# Replacements in an antibody Fv against a HEAT repeat protein

The target was a HEAT repeat domain-containing protein from Pseudomonadota: MKQMNTTIDEFFKLAAHAEFIAENAMDQPLEPALEVVLSFVQSHLDQRFEFATAFLDVLRDPEKGPPELVEYCMHELKWPEVREAIQAWLDSERSERVRHVLRKQLLAFDENWYDANFYDRFKP

The starting binder was an antibody Fv: VH: QVQLVQSGAEVKKPGASVKVSCKASGYYFITRIINWVRQAPGQGLEWMGDIDPSDGDTQYDKKFQGRVTMTRDTSISTAYMELSRLRSDDTAVYYCAREGYLSPSDPGLYVWGQGTTVTVSS VL: DIQMTQSPSFLSASVGDRVTITCRASQGISNYLAWYQQKPEKAPKRLIYAADNLQSGVPSRFSGSGSGTEFTLTISSLQPEDFATYYCQQAYSLPLTFGQGTKLEIK

The two are predicted to dock like this:
């Protein structure tokens, strides 16, 4: 019980650090901060559903983490519940600018993700 | 820190073209749309178009369709805006601007270049 | 295209005054509205995003409110560095469009 709350709190601390790098990077690369979050999630997979909710919270609140966090982690994890939630949001979203963001998120679930070449983890 | 650094001021004659560069640093260049916005002397801000650096896809305001070309070179993290068949009323400061974090709740323009003054005179 | 109309276009005020600038969209834009401050010969600086969220590093005397078609920017107590031109901008649909601007000058 207390460990589950502490684990989600730690996720958001790590995600907020990735946000700080992305917004305020002093020439620091973003990927190492994203990798820290991915590794943390992979070490606590018993809390998958809590993390899935947390990833969606990141997409809804720009202060919680960068959208690249969700792309990076979901390319590796490919959690269908996250994909389906993003798709449902896209289906009801009227803003074309926001729809563009959500479509880019969905592309990260594809084996042939175009932006994967940007990240060292996913380079051929 | 995230920065957009633009090329220097240009003086052009009517009928010429201008190509303004915008070099990005401090973030992963292909992950954010780059917008181009201009401001004529004493006037407001006018969106010209954007480019998605990941695949080079562009959207242009109809006002500039046929005269503007936006491109990028991902190997040097640089976006370009070229405006052709220049007229005196194209005299303006041209800005590149990166969107904020693409949360569905933050689709605005957060990081701006310093601006490039383009003067078109005969 | 979505037209953004600001009022007033010009405002004269004193240090310490409370100032309100309004922005109206020609159609509903939800909360996809940003406010910018621009000083002479400088690029615009974003103050507010998503109608009422204060950008990190922006003083708390700035606040935004509104949704749909009617939006306001409030400066609770003007400081000398706040004399500038202010723009609203909708980010709901392309083309992105700005209000005509509000020039705030010292009385």
């Amino acid at each position: 019980m207390k460990q589950m709350n502490t684990t989600i709190d730690e996720f958001f601390k790590l995600a907020a650090h990735a946000e700080f790098i992305a917004e305020n990077a002093m020439d620091q690369p973003l990927e190492p901060a994203l990798e820290v979050v991915l590794s943390f999630v992979q070490s606590h997979l018993d809390q998958r559903f809590e993390f899935a909710t947390a990833f969606l919270d990141v997409l809804r609140d720009p202060e919680k983490g960068p959208p690249e966090l969700v792309e990076y982690c979901m390319h590796e994890l490919k959690w269908p519940e996250v994909r389906e939630a993003i798709q449902a949001w896209l289906d009801s979203e009227r803003s074309e600018r926001v729809r563009h963001v959500l479509r880019k998120q969905l592309l990260a679930f594809d084996e042939n993700w175009y932006d994967a070449n940007f990240y060292d983890r996913f380079k051929p | 820190q995230v920065q957009l650094v633009q090329s220097g001021a240009e003086v052009k004659k009517p009928g010429a073209s201008v190509k303004v560069s915008c070099k990005a640093s401090g973030y992963y260049f292909i992950t954010r749309i780059i917008n181009w916005v201009r401001q004529a002397p004493g006037q407001g801000l006018e969106w010209m178009g954007d480019i998605d650096p990941s695949d080079g896809d562009t959207q242009y305001d109809k006002k500039f369709q046929g005269r503007v070309t936006m491109t990028r070179d991902t190997s040097i993290s640089t976006a370009y805006m070229e405006l052709s068949r220049l007229r005196s009323d194209d005299t303006a400061v041209y800005y590149c601007a990166r969107e904020g974090y693409l949360s569905p709740s933050d689709p605005g323009l957060y990081v701006w270049g310093q601006g490039t003054t383009v003067t078109v005179s005969s | 295209d979505i037209q953004m109309t600001q009022s007033p276009s010009f405002l004269s005020a004193s240090v310490g005054d409370r100032v309100t600038i309004t922005c109206r969209a020609s159609q509903g834009i939800s909360n996809y509205l940003a406010w910018y401050q621009q000083k002479p010969e400088k690029a615009p600086k974003r103050l507010i995003y998503a109608a009422d969220n204060l950008q990190s590093g922006v003083p708390s005397r700035f606040s935004g409110s509104g949704s749909g078609t009617e939006f306001t920017l409030t400066i609770s107590s003007l400081q000398p560095e706040d004399f500038a031109t202010y723009y609203c901008q909708q980010a709901y649909s392309l083309p992105l469009t700005f209000g005509q601007g509000t020039k705030l000058e010292i009385k």

The site was mostly helical. It offered acidic side chains such as E23, E68 and D115, basic ones such as R97 and K104, nonpolar surface at L30, P62, P67, V101 and F118, and a short loop at E93 to S95. Binder residues are labelled heavy or light and numbered sequentially along each chain, without an antibody numbering scheme. All structures and binding outcomes here were computed, and none was measured.

## 1. Heavy Y101R

The likely effect of heavy Y101R, in CDR-H3, was stronger predicted binding than at the start. The starting Fv could not be placed reliably on the target, so there were no tyrosine contacts to compare. The arginine formed salt bridges with target E19 and E68 and lay against P62, suggesting that a positive charge suited this acidic neighbourhood. This variant became the incumbent, the best design so far and the basis for further replacements.

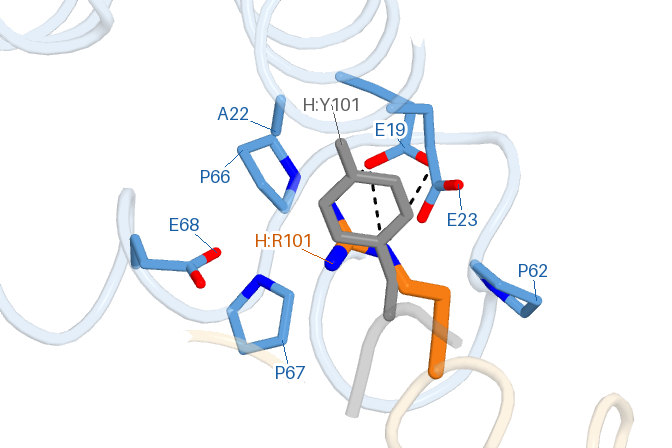
Heavy Y101R, with the old side chain in gray, the new one in orange, and target residues including E19, P62 and E68 in blue. In every panel, a dashed line is a polar contact in that particular model; the discussion ignores those that don't recur across predictions.

## 2. Light Y92E

The model suggested that light Y92E, in CDR-L3, left affinity about where it was. Like the tyrosine, the glutamate rested on target R94 and shared a main-chain hydrogen bond with E96. It added a salt bridge to target R94 and a backbone hydrogen bond to S95, and the heavy chain picked up some packing elsewhere. The new charge pair may only have repaid the cost of shedding water. The incumbent stayed.

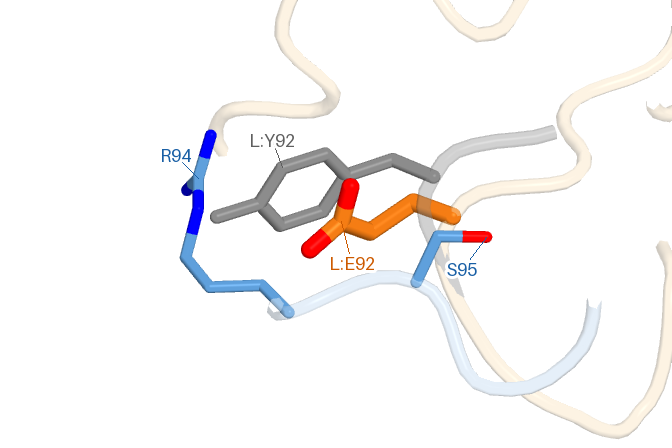
Light Y92E beside target R94 and S95.

## 3. Heavy L102F

Taken on its own, heavy L102F appeared neutral for predicted binding and was not kept. The CDR-H3 leucine had touched target V101, whereas the phenylalanine lay on target P67. Heavy I30 gained contact with target D115, but heavy E99 lost its salt bridge to target R97, so the larger ring seemed to trade one set of interactions for another.

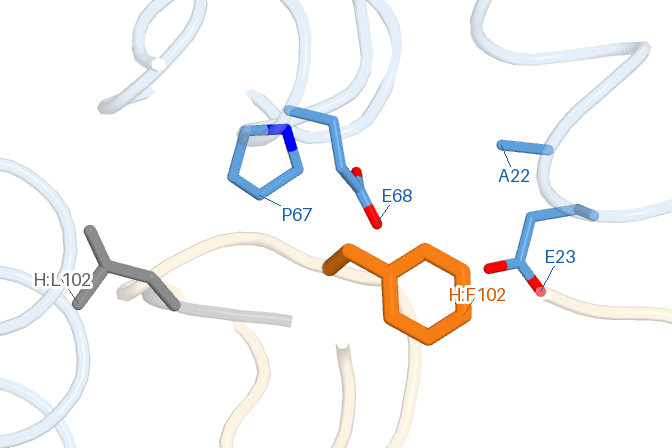
Heavy L102F near target A22, E23, P67 and E68, with the old binder superimposed on the new pose.

## 4. Heavy D106E

Heavy D106E appeared to have no real effect on computed binding. This CDR-H3 residue only grazed target P62, whichever acid occupied it. New contacts arose in CDR-H2, including a hydrogen bond from heavy S54 to target D115, but they brought no evident benefit, and the aspartate was retained.

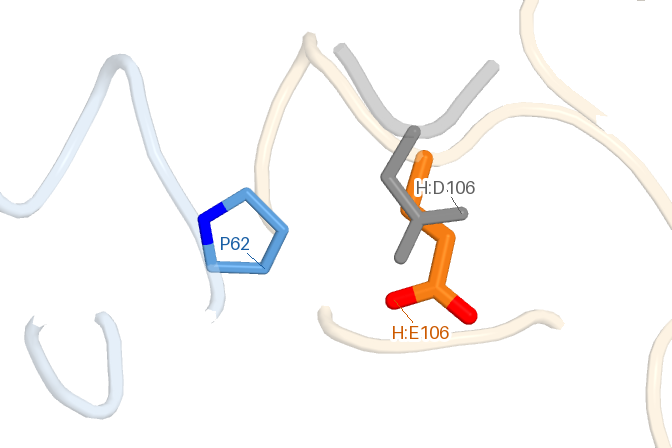
Heavy D106E beside target P62.

## 5. Heavy L102I

With heavy L102I, binding was predicted to get neither stronger nor weaker. Isoleucine met target V101 just as leucine had. Together with the phenylalanine result, this suggested a position tolerant of different hydrophobic shapes. The incumbent kept its leucine.

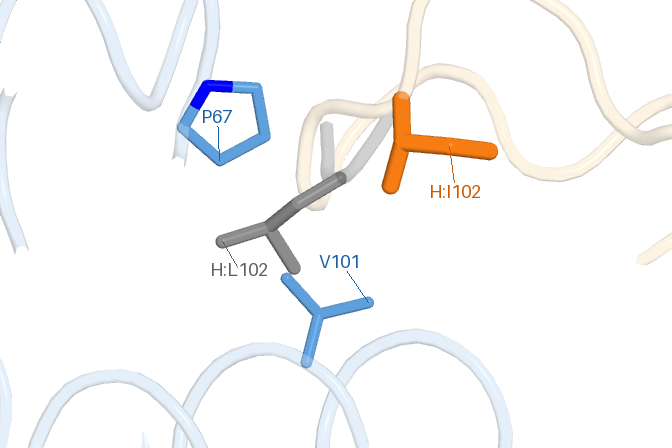
Heavy L102I near target P67 and V101, with the old binder superimposed on the new pose.

## 6. Heavy T31H

The model put the affinity of heavy T31H about level with the incumbent's. The CDR-H1 threonine had hardly reached target E68, while the histidine packed against it and made a hydrogen bond. The contacts did not explain why this closer engagement gained nothing. The replacement was set aside.

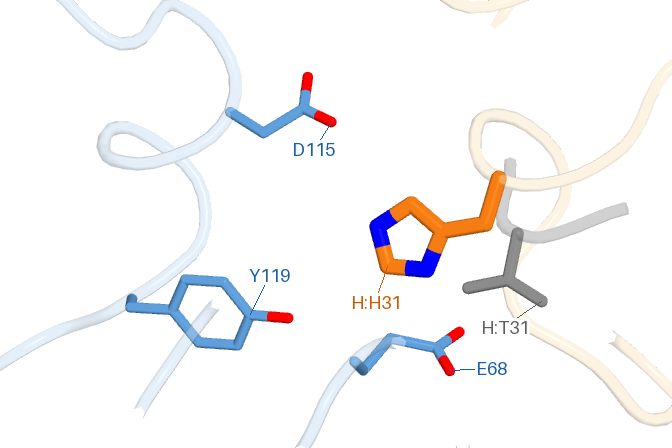
Heavy T31H with target E68, D115 and Y119.

## 7. Light Y92W

By itself, light Y92W looked binding-neutral in the prediction and was not carried forward. The indole extended the packing from target R94 to S95, and a backbone hydrogen bond to S95 took the place of the one to target E96. The extra aromatic surface may have been offset by that shift in the backbone pairing.

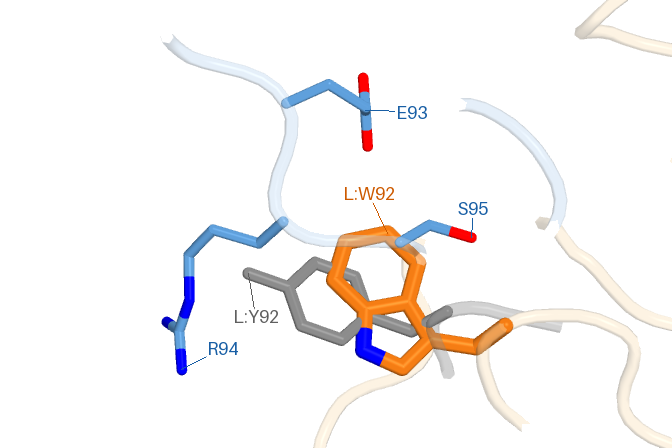
Light Y92W against target E93, R94 and S95.

## 8. Heavy D52Y

Heavy D52Y, in CDR-H2, appeared to improve predicted binding greatly. The aspartate had touched and hydrogen-bonded to target H100 and formed a salt bridge with K104. The tyrosine simply packed against that lysine. In CDR-H1, heavy Y28 gained a main-chain hydrogen bond with target A22 and contact with E68, and heavy T31 gained a hydrogen bond to target E68, although heavy I33 came away from target H100.

A lysine has a long aliphatic stem on which a ring can rest. Tyrosine probably exploited this while easing the crowding of negative charge among heavy D50, D55 and D57, and the reseating of CDR-H1 may also have helped. The variant, now heavy D52Y/Y101R, became the incumbent.

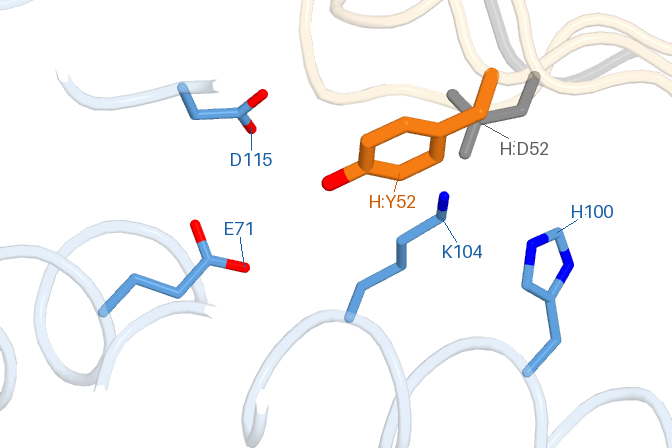
Heavy D52Y among target E71, H100, K104 and D115.

## 9. Heavy R101L

The expected effect of heavy R101L was weaker binding. In the incumbent, the arginine lay against target E19 and E23 and formed a salt bridge with E19. Leucine reached only target P62, and a new contact between heavy S54 and target F118 did not compensate. Since both tyrosine and leucine fared worse than arginine, charge probably mattered more here than hydrophobic bulk. The arginine stayed.

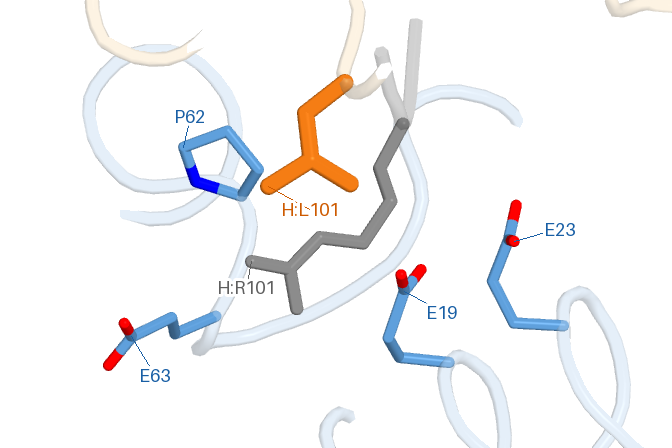
Heavy R101L with target E19, E23, P62 and E63.

## 10. Light Y92I

The model suggested that light Y92I raised affinity. In the incumbent, the tyrosine contacted target R94 and S95, with backbone hydrogen bonds to S95 and E96. Isoleucine kept all of this except the bond to target S95, so the contacts alone did not account for the gain. Possibly the compact, beta-branched side chain steadied the loop in a suitable shape. Light Y92I joined heavy D52Y/Y101R in the new incumbent.

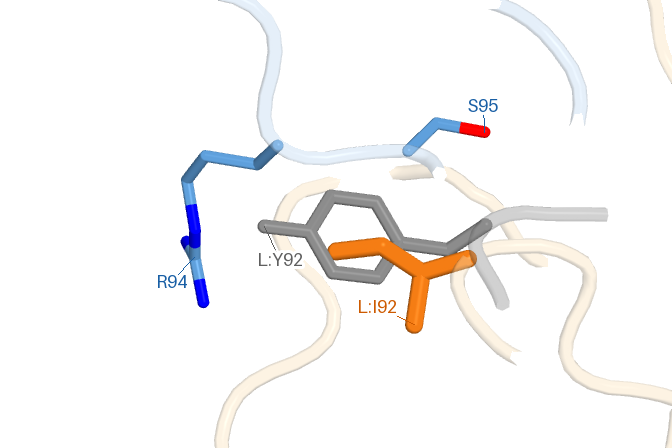
Light Y92I beside target R94 and S95.

## 11. Heavy Y52E

Taken alone, heavy Y52E strongly disfavored modelled binding and was dropped. Where the tyrosine had only packed on target K104, the glutamate added a salt bridge to it and a hydrogen bond to target H100. Heavy S105 also found the backbone of target R60. However, heavy D55 and D57 lost their salt bridges to target K104, and heavy Q59 lost its hydrogen bond to target H100.

The glutamate seemed to compete for partners that its neighbours already served. Both acids tried at this position made attractive-looking polar contacts, and both did far worse than tyrosine.

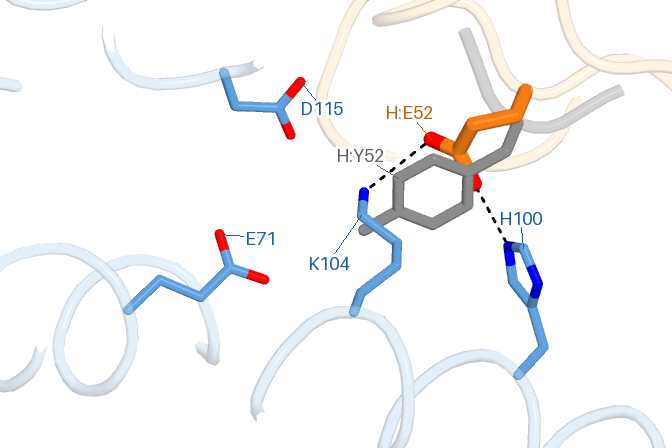
Heavy Y52E among target E71, H100, K104 and D115.

## 12. Heavy R32A

Heavy R32A appeared to impair predicted binding severely. This CDR-H1 arginine had lain on target P67 and formed a salt bridge with E68, whereas alanine made no lasting contact. Truncation removed reach and charge together, so their contributions could not be separated. The incumbent was unchanged.

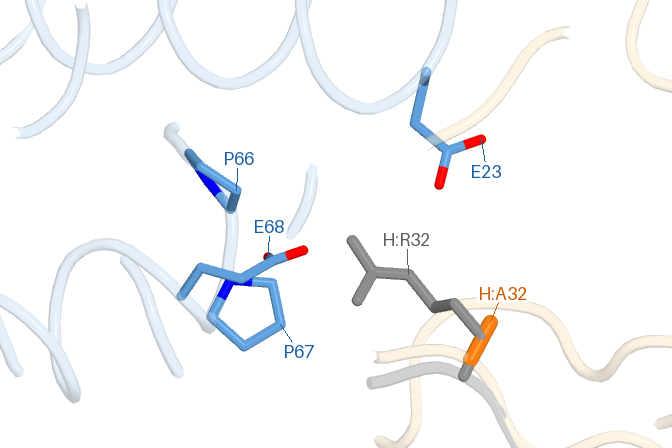
Heavy R32A with target E23, P66, P67 and E68.

## 13. Light I92D

The likely result of light I92D was weaker binding in the model, so the isoleucine remained. Aspartate preserved the main-chain hydrogen bond with target E96 but lost the packing on R94 and S95. Negative charge alone was an unlikely cause, because glutamate had earlier matched tyrosine. More plausibly, aspartate was too short and polar to cover target R94, as every other residue tried here had done.

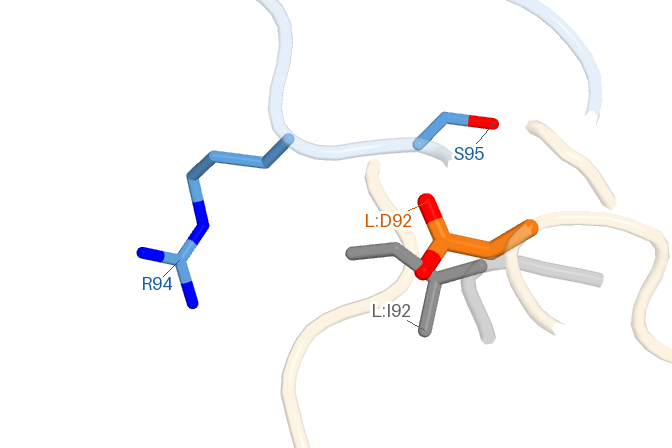
Light I92D beside target R94 and S95.

## 14. Heavy Y28I

The model indicated that heavy Y28I left affinity far lower than before. Isoleucine still touched target L30, but the main-chain hydrogen bond with target A22 disappeared. Across the interface, light L94 and L96 lost contact with target R97, while heavy S105 gained a hydrogen bond to the backbone of target R60. Changes so far from CDR-H1 suggested that the whole Fv had shifted, perhaps because a branched side chain disturbed the local backbone. The tyrosine was kept.

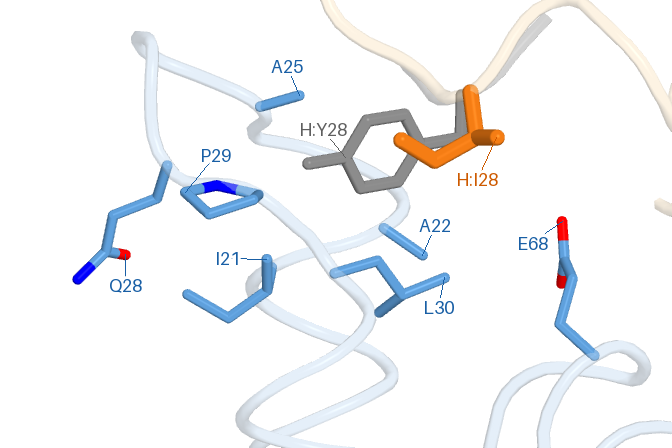
Heavy Y28I with target residues including A22, A25, L30 and E68.

## 15. Heavy S54R

On its own, heavy S54R appeared to weigh heavily against predicted binding. The CDR-H2 serine had made a hydrogen bond to target D115. The arginine formed salt bridges with target E71 and D115 and packed on D115 and F118, and elsewhere heavy R32 gained a salt bridge to target E19.

However, heavy D55 left target Y114 and ended up near the like-charged target D115. Heavy Q59 lost its bond to target H100, and framework residue heavy T74 lost contact with target F118. The bulky arginine probably won its own contacts by displacing a well-seated loop. The incumbent stood.

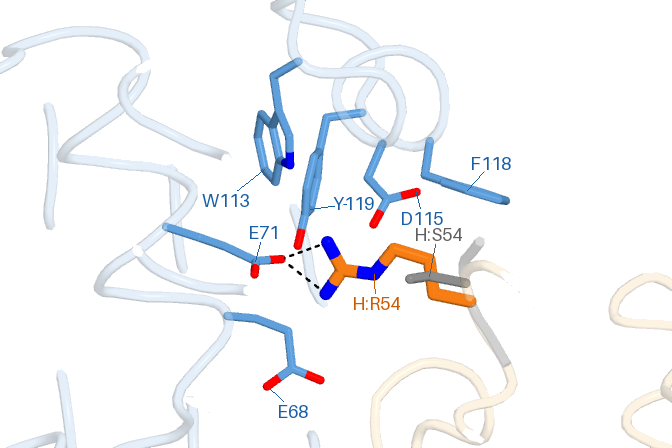
Heavy S54R with target residues including E71, D115 and F118.

## The best design and what the target favored

The best design carried heavy D52Y/Y101R and light Y92I. It had a confidently modelled interface and was predicted to bind far better than the start.

Its sequence was: VH: QVQLVQSGAEVKKPGASVKVSCKASGYYFITRIINWVRQAPGQGLEWMGDIYPSDGDTQYDKKFQGRVTMTRDTSISTAYMELSRLRSDDTAVYYCAREGRLSPSDPGLYVWGQGTTVTVSS VL: DIQMTQSPSFLSASVGDRVTITCRASQGISNYLAWYQQKPEKAPKRLIYAADNLQSGVPSRFSGSGSGTEFTLTISSLQPEDFATYYCQQAISLPLTFGQGTKLEIK

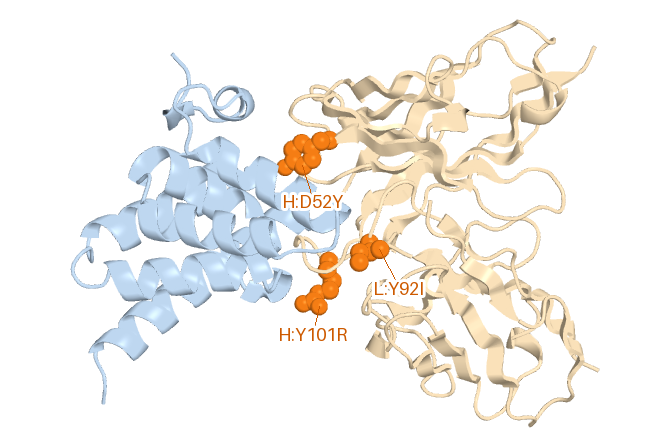
The final complex, with the target in pale blue, the binder in pale orange, and the side chains of heavy D52Y/Y101R and light Y92I as orange spheres.

The predictions favored arginines facing the acidic patch of target E19, E23 and E68. Heavy R32 paired with target E68, and heavy R98, which was never varied, paired with target E23. Arginine was also preferred at heavy 101, although in the final model it touched only target P62, so its particular salt bridges were uncertain.

Around target K104, the predictions favored tyrosine at heavy 52, leaving the charge pairing to heavy D55 and D57. They also preferred a small hydrogen-bonding serine at heavy 54, tyrosine at heavy 28 with its backbone paired to target A22, and the compact hydrophobic isoleucine at light 92. Target R97 was held by heavy N35, D50, E99 and P107 and light L94 and L96, while heavy P104 lay on target W89, V98 and V101, though no replacement tested these binder positions.

The changes tried at heavy 31, 102 and 106 made little difference. The predictions argued against an acid at heavy 52, a long basic side chain at heavy 54, isoleucine at heavy 28, aspartate at light 92, and loss of the arginine at heavy 32 or 101. A new salt bridge was a poor guide to predicted affinity, especially when it came at the expense of neighbouring contacts.